The starting design is a 67-residue minibinder, made of three helices and a C-terminal loop, set against a death-on-curing family toxin from a type II toxin-antitoxin system of Enterococcus faecium. All structures and outcomes here are computed predictions, and none comes from an assay.

Target: MRYLSTKEIIKINAKVILRHSPGEMIGVKDANALDMAVKQPSQAVFNQELYPEVYEKAAILAINLAKKHPFHNGNKRTALVAMLLFLQWIVGNSGLELVDWFFIYFSLHNIYYTK

Starting binder: DFEGYPVDKNKAIDTLEFTADVYRDLNGESEETEKVVDEILSEENIEALLKLLKRAKSMGIDFDKDD

Folding the sequences together gives this model.
Amino acid sequence: MRYLSTKEIIKINAKVILRHSPGEMIGVKDANALDMAVKQPSQAVFNQELYPEVYEKAAILAINLAKKHPFHNGNKRTALVAMLLFLQWIVGNSGLELVDWFFIYFSLHNIYYTK
Amino acid sequence: DFEGYPVDKNKAIDTLEFTADVYRDLNGESEETEKVVDEILSEENIEALLKLLKRAKSMGIDFDKDD
């Protein structure tokens, strides 16, 4: 399993800001939120993964980056790119269709209610 | 003729081109990297991402909006 590191996600955020909204502040606003977002896809309790399927891992990564606002800016775009990279490393192109309906709808619905 | 799609399809293409550039930066230049980049930029992947973005937007989720 190839997980994105904290450094890789910080680099994605910097590239997102420079590409789409240059001049906005780059970087980490909430280091604890970022650490949780990076670690949650691999979390296990009693030797059972909380997110055993690749599409679950991709979705929870995207949700935490978009919902918890670990960066000053570009959290949603960073979340999308990070999810796409994660899926490409593990499943390739077919991963997008596995993620699209069940996880995006259910998980991102919480983002709109709690934000 | 799909004038109703140009903005959304262009967004999908731009997102995947950006994703491919990030992939190159993280994995370095190699034949293996360029095979993956070609896959990221495939028409099948563009259409899959476009479907995902359209579905997300119909549910009120817009990844193009900054936080």

Helix 1 supplies much of the initial interface. Its Phe18 lies against the target's Lys15, Val16, Arg19 and Val81, while Thr19, Val22, Tyr23 and Leu26 cover the target's Leu85 and Trp89. Helix 2 meets the target's Gln88, helix 3 reaches Leu84 and Asp100, and the C-terminal loop runs past Lys76 and Arg77. Each round makes one edit to the binder, working from the current lead, meaning the best design so far.

Round 1 is Glu44Lys, at a helix 3 position with no steady target contact. The design ranks about level with the start. The lysine forms a salt bridge with the target's Glu97, but exposed ion pairs often gain little over being solvated by water, which may apply here. Glu44 stays.

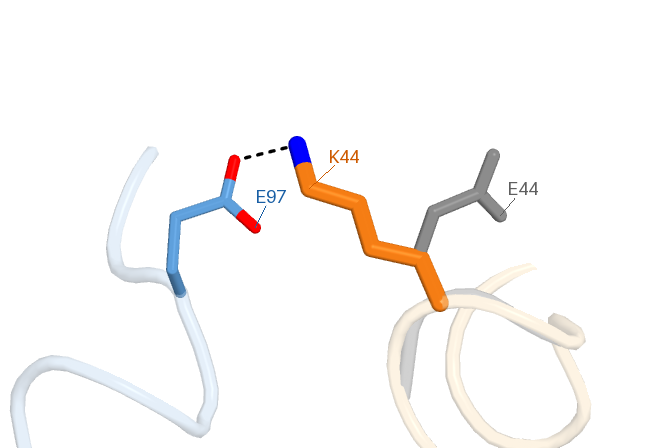
Glu44Lys near the target's Glu97, with the old binder laid onto the new pose, the old side chain gray, the new one orange and target residues blue. The close-ups each come from a single predicted structure, whose polar contacts are dashed; the discussion ignores those that don't recur across predictions.

In round 2, Ala48Phe enlarges a helix 3 residue that only grazes the target's Leu96. Predicted affinity is essentially unchanged. The ring settles against Leu96, and the binder's Asp67 picks up a contact with the target's Lys76. The ring may be too peripheral to add much, and the edit is dropped.

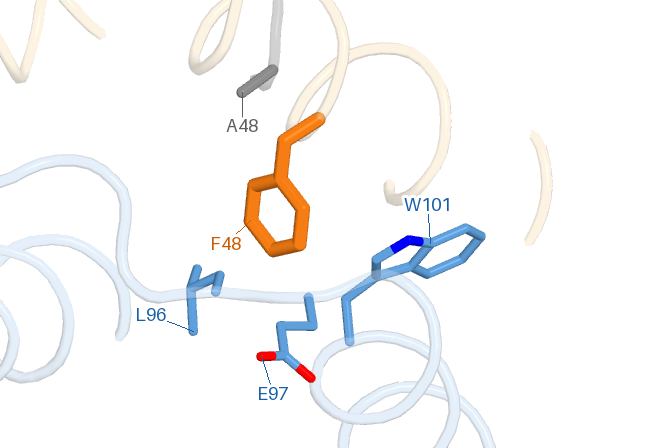
Ala48Phe with the target's Leu96, Glu97 and Trp101.

Round 3 tries Leu52Phe, one turn along helix 3, where leucine just brushes the target's Met83. This edit is expected to enhance affinity. The phenylalanine contacts the target's Leu80, Met83, Leu98, Val99, Phe102 and Phe103, and the binder's Ile61 now reaches Phe102 as well. The likely explanation is that a broad, flat ring fills a hydrophobic hollow that leucine leaves partly empty. This design becomes the current lead.

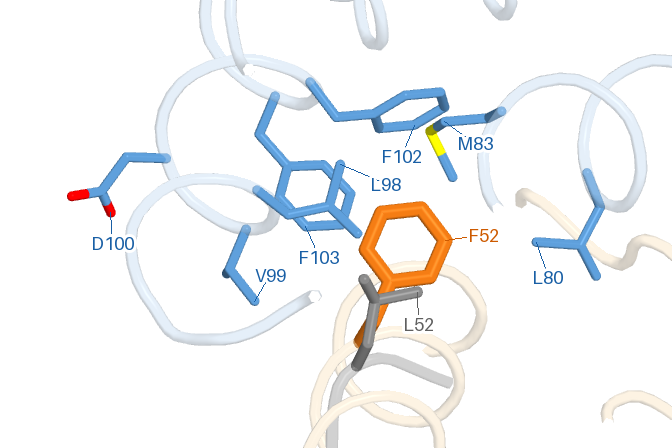
Leu52Phe among the target's Leu80, Met83, Leu98, Val99, Phe102 and Phe103.

Round 4 brings Lys57Ala, also in helix 3, replacing a lysine that has no lasting contact with the target. The result ranks higher, so it takes over as the current lead, carrying both Phe52 and Ala57.

Alanine makes no steady contact either, but the binder's C-terminal loop gains some. Phe63 forms a backbone-to-backbone hydrogen bond with the target's Arg77, Asp66 hydrogen-bonds to Asn75, and Asp67 pairs with Lys76. Meanwhile, a salt bridge from the binder's Asp25 to the target's Lys11 disappears. Alanine may stabilize the helix and help position the loop, though the contacts don't establish a cause.

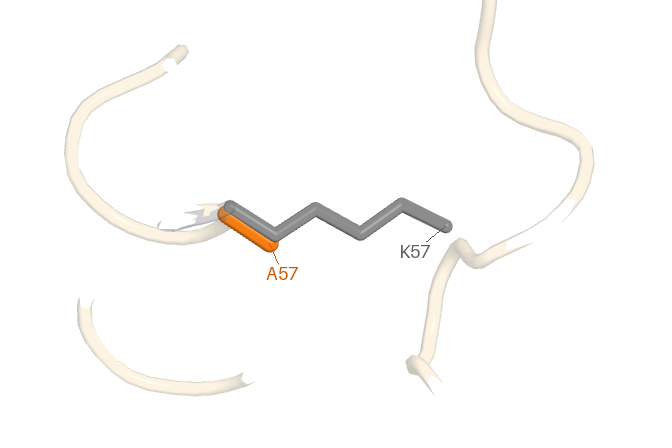
Lys57Ala, with no target residue close enough to be drawn.

Lys65Trp, in round 5, alters a loop residue whose backbone hydrogen-bonds to the target's Lys76. It ranks lower and is discarded. Tryptophan only skims the target's His20 and Arg77, and the loop loses both the Phe63 backbone bond and the Asp67 salt bridge to Lys76. The bulky ring probably unsettles the loop, at a cost that a new salt bridge from the binder's Asp14 to the target's Arg19 does not cover.

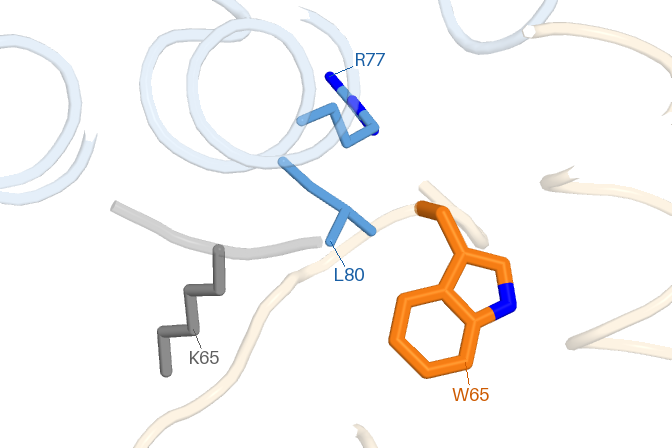
Lys65Trp beside the target's Arg77 and Leu80, with the old binder laid onto the new pose.

Round 6 is the reversal Phe52Leu. In the current lead, the ring rests on the target's Leu80, Met83, Phe102 and Phe103. Restoring leucine is expected to reduce affinity. It touches the target's Leu98, Phe102 and Phe103 but no longer bridges across to Leu80 and Met83. Together with round 3, this suggests that the ring's size and shape matter, beyond simply being hydrophobic. Phe52 is kept.

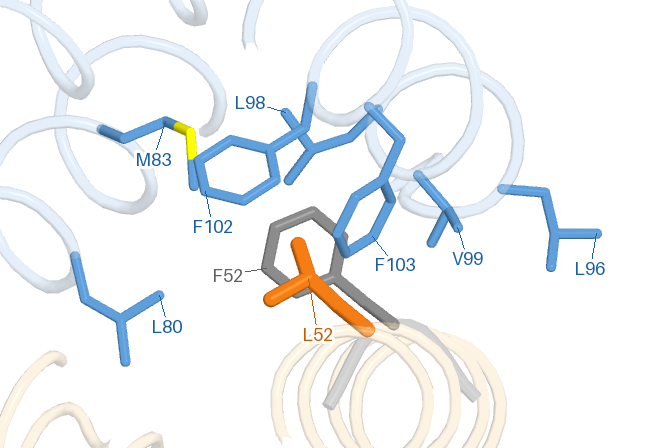
Phe52Leu with the target's Leu80, Met83, Leu98, Phe102 and Phe103.

Next door, round 7 makes Leu53Ile, where leucine has only a glancing contact with the target's Leu80. The variant ranks below the current lead and is set aside. Isoleucine has no steady target contact, and the binder's Phe63, Lys65 and Asp66 lose hydrogen bonds to the target's Arg77, Lys76 and Asn75, respectively. Branching close to the backbone suits a helix less well and may disturb the packing that supports the loop.

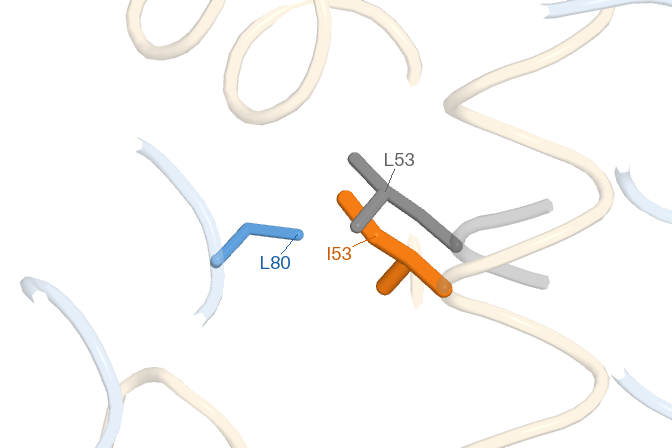
Leu53Ile near the target's Leu80.

Round 8 swaps the same isomers the other way with Ile40Leu, at a helix 2 residue lying against the target's Gln88. The ranking hardly moves. Leucine keeps that contact, so either shape seems to serve, and Ile40 remains.

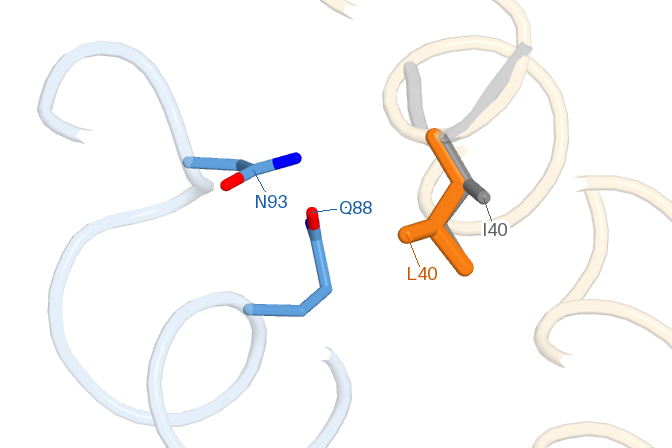
Ile40Leu with the target's Gln88 and Asn93.

In round 9 the edit is Phe63Thr. This loop phenylalanine leans on the target's Lys76, Leu80 and Phe102, and its backbone bonds to that of Arg77. The substitution is expected to reduce affinity. Threonine makes only faint contact with Lys76, Arg77 and Leu80, and the backbone bond is gone. The ring, which stays in the current lead, probably anchors the loop to the hydrophobic surface that the binder's Phe52 also covers.

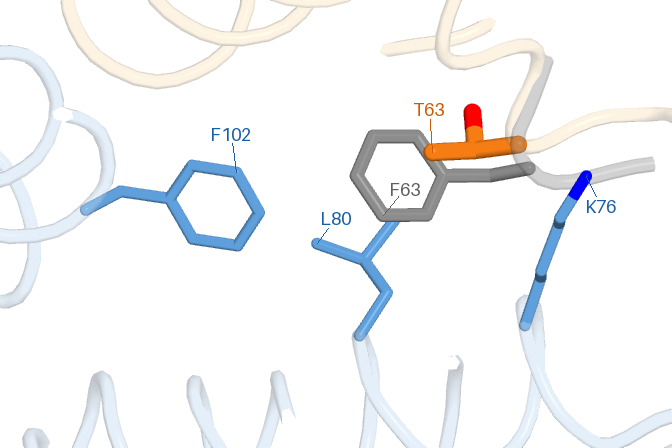
Phe63Thr with the target's Lys76, Leu80 and Phe102.

Round 10, Asn45His, changes a helix 3 residue that scarcely reaches the target's Asn93. The two designs rank about equally. Histidine sits more fully against Asn93, but touching a polar loop residue without a new hydrogen bond apparently earns little. The edit is not carried forward.

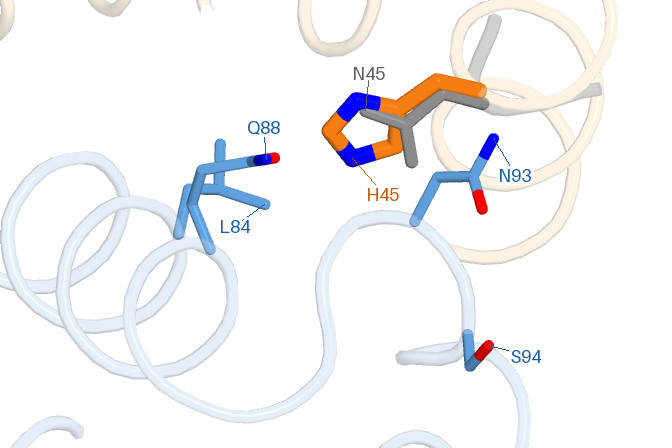
Asn45His near the target's Gln88, Asn93 and Ser94.

Asp66Glu lengthens an acidic loop residue in round 11. The aspartate nestles against the target's Gly74 and Asn75, hydrogen-bonding to their backbone and that of Lys76, as well as to the Asn75 side chain. Expected affinity stays about the same. Glutamate retains the backbone bonds to Gly74 and Asn75, which may be enough, although the others lapse along with the binder's Phe63 backbone bond. Losing that last bond is therefore not always costly. Asp66 stays.

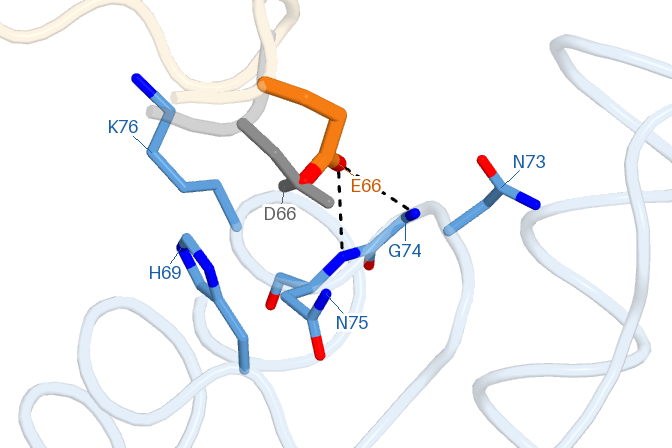
Asp66Glu with the target's Gly74, Asn75 and Lys76.

Round 12 turns to helix 1 with Thr19Phe, where threonine rests on the target's Leu85. The design ranks alongside the current lead and does not replace it. The ring spreads over the target's Leu84, Leu85 and Gln88, but its binder neighbors shift: Thr15 loses Leu80, Val22 trades Leu85 for Val81, and Tyr23 trades Trp89 for Gln88. The extra bulk seems to redistribute the packing with no net gain.

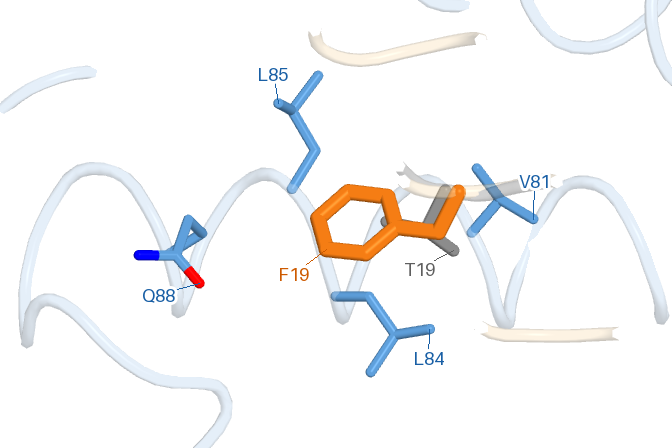
Thr19Phe with the target's Val81, Leu84, Leu85 and Gln88.

For round 13, Ile61Ala trims a loop residue that lies on the target's Phe102 and Phe106. This one ranks lower. Alanine loses those contacts, the binder's Phe52 and Ala56 come away from the target's Phe103, and its Met59 comes away from Phe106. Asp66 also ends up near the target's like-charged Glu24. Isoleucine likely holds a whole hydrophobic cluster together, and it is retained.

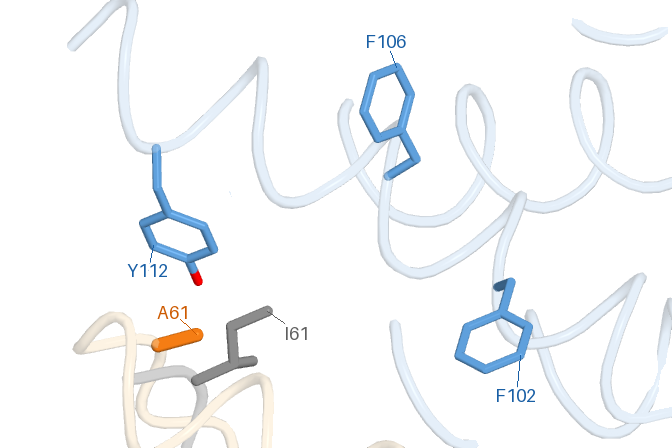
Ile61Ala near the target's Phe102, Phe106 and Tyr112.

Round 14 tests Leu26Phe, at a helix 1 residue touching the target's Trp89. No clear change in affinity is predicted. The ring keeps Trp89 and adds the target's Glu8, Lys11, Ile12 and Leu85, while the binder's Lys65 loses its backbone bond to the target's Lys76. These contacts don't explain why the wider footprint brings no benefit. Leu26 remains.

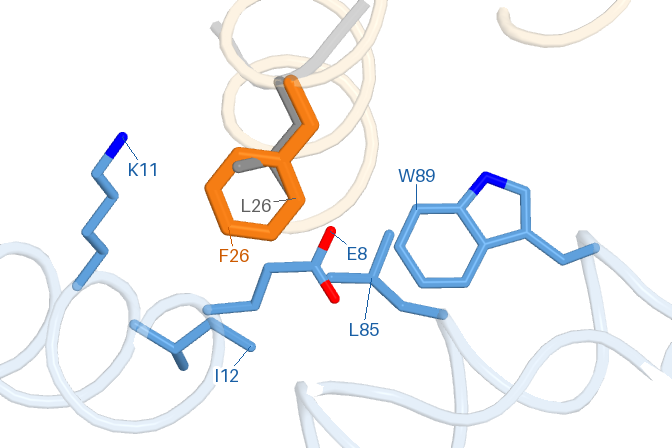
Leu26Phe with the target's Glu8, Lys11, Ile12, Leu85 and Trp89.

In round 15, Val36Asn puts a polar side chain in helix 2, where valine sits against the target's Gln88. It is expected to reduce affinity and is not kept. Asparagine hardly meets Gln88, although the binder's Tyr23 gains a contact there and its Asn27 hydrogen-bonds to the target's Trp89. The cost may partly lie within the binder, since asparagine is a poor helix former and a poor substitute for nonpolar packing.

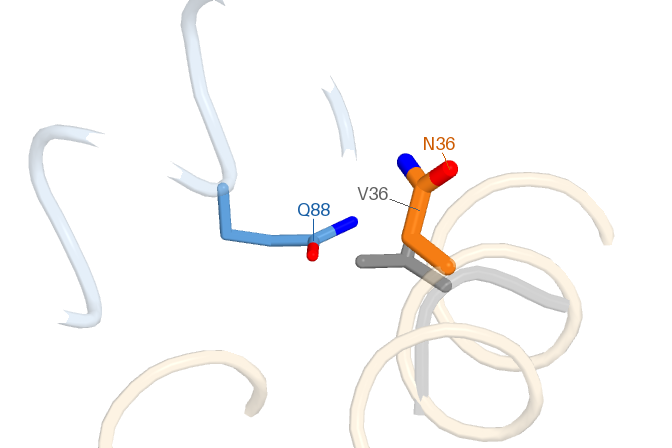
Val36Asn beside the target's Gln88.

Round 16 introduces a charge with Thr15Glu, at a helix 1 residue in contact with the target's Leu80. Its rank is much the same as the current lead's. Glutamate gives up Leu80 for a salt bridge with the target's Arg77, and the binder's Asp62 gains a backbone hydrogen bond to the target's Lys76. The exchange looks roughly even, and Thr15 stays.

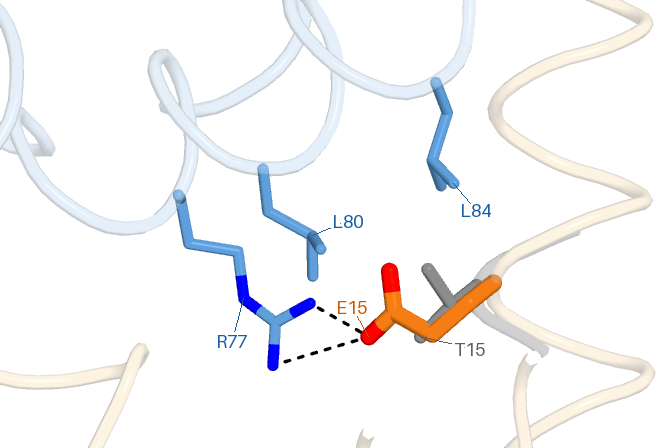
Thr15Glu with the target's Arg77, Leu80 and Leu84.

Phe18Tyr, in round 17, adds a hydroxyl to the helix 1 ring that sits among the target's Lys15, Val16, Arg19 and Val81. The design ranks lower, so phenylalanine is retained. Tyrosine keeps Val16 and Arg19 and reaches His20, but loses Lys15 and Val81. A hydroxyl is costly to bury without a hydrogen-bond partner, which may push the ring out of its nonpolar seat. A new salt bridge from the binder's Asp21 to the target's Arg19 does not rescue it.

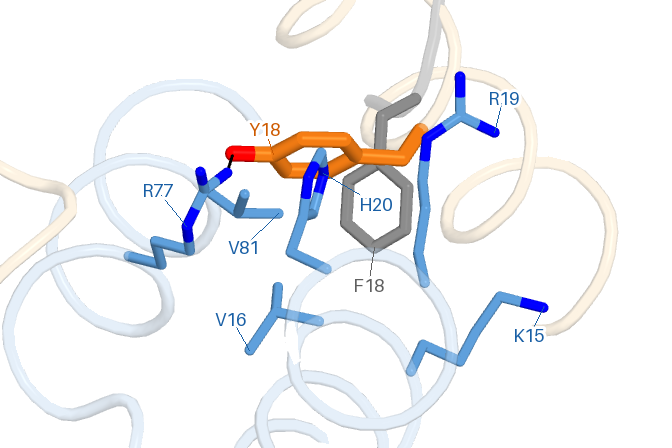
Phe18Tyr with the target's Lys15, Val16, Arg19, His20 and Val81.

Round 18 is Tyr23Arg, replacing the helix 1 ring that covers the target's Leu85 and Trp89. The edit is expected to reduce affinity and is rejected. Arginine still touches both and adds a hydrogen bond to the target's Gln88, while the binder's Val36 loses its contact with that glutamine. A flexible, charged side chain is probably a poorer cover for this hydrophobic patch than an aromatic ring.

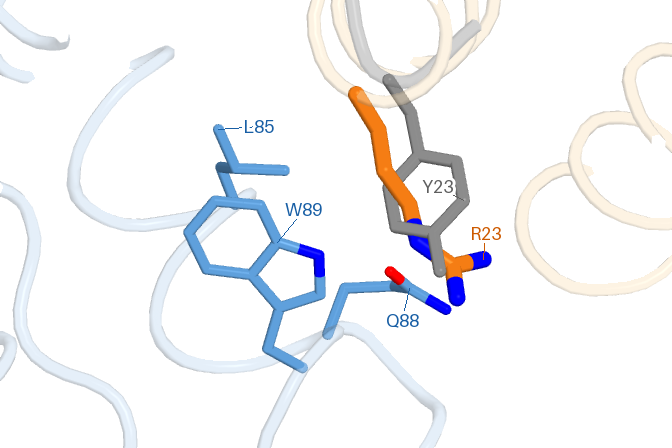
Tyr23Arg with the target's Leu85, Gln88 and Trp89.

The best design overall is the one from round 4, combining Leu52Phe and Lys57Ala. It ranks far higher than the start, and its interface is predicted with confidence.

Final binder: DFEGYPVDKNKAIDTLEFTADVYRDLNGESEETEKVVDEILSEENIEALLKFLKRAASMGIDFDKDD

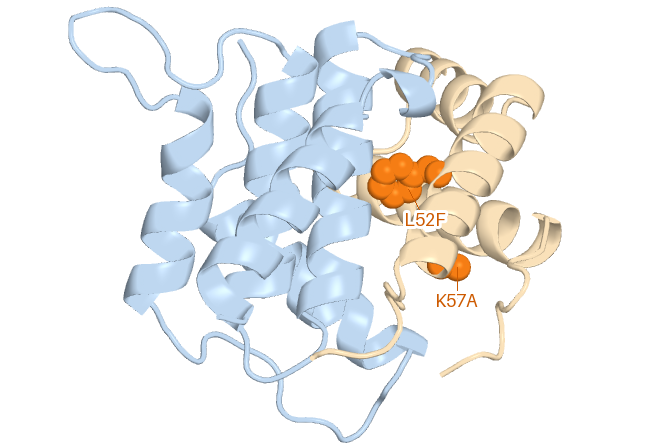
The final complex, with the target pale blue, the binder pale orange and the side chains that differ from the start shown as orange spheres.

For this target, the predictions favor thorough hydrophobic coverage of its Leu80, Met83, Phe102, Phe103 and Phe106. On the binder, that means phenylalanine at 52 and 63 and a substantial nonpolar residue such as isoleucine at 61. Helix 1 does best with an unsubstituted phenyl ring at 18, facing the target's Val16 and Val81, and an aromatic residue at 23, over the target's Leu85 and Trp89. In helix 2, aliphatic residues at 36 and 40 suit the contact with the target's Gln88.

The predictions also favor a binder loop whose backbone and acidic residues, including either aspartate or glutamate at 66, engage the target from Gly74 to Arg77. Leucine at 53 and alanine at 57 appear to support this indirectly. The changes to avoid are shrinking the hydrophobic anchors, adding polarity at 18 or 36, and placing arginine at 23, isoleucine at 53 or tryptophan at 65. Extra rings at 19, 26 and 48 and new salt bridges from 15 and 44 are tolerated, but bring no clear gain in predicted affinity.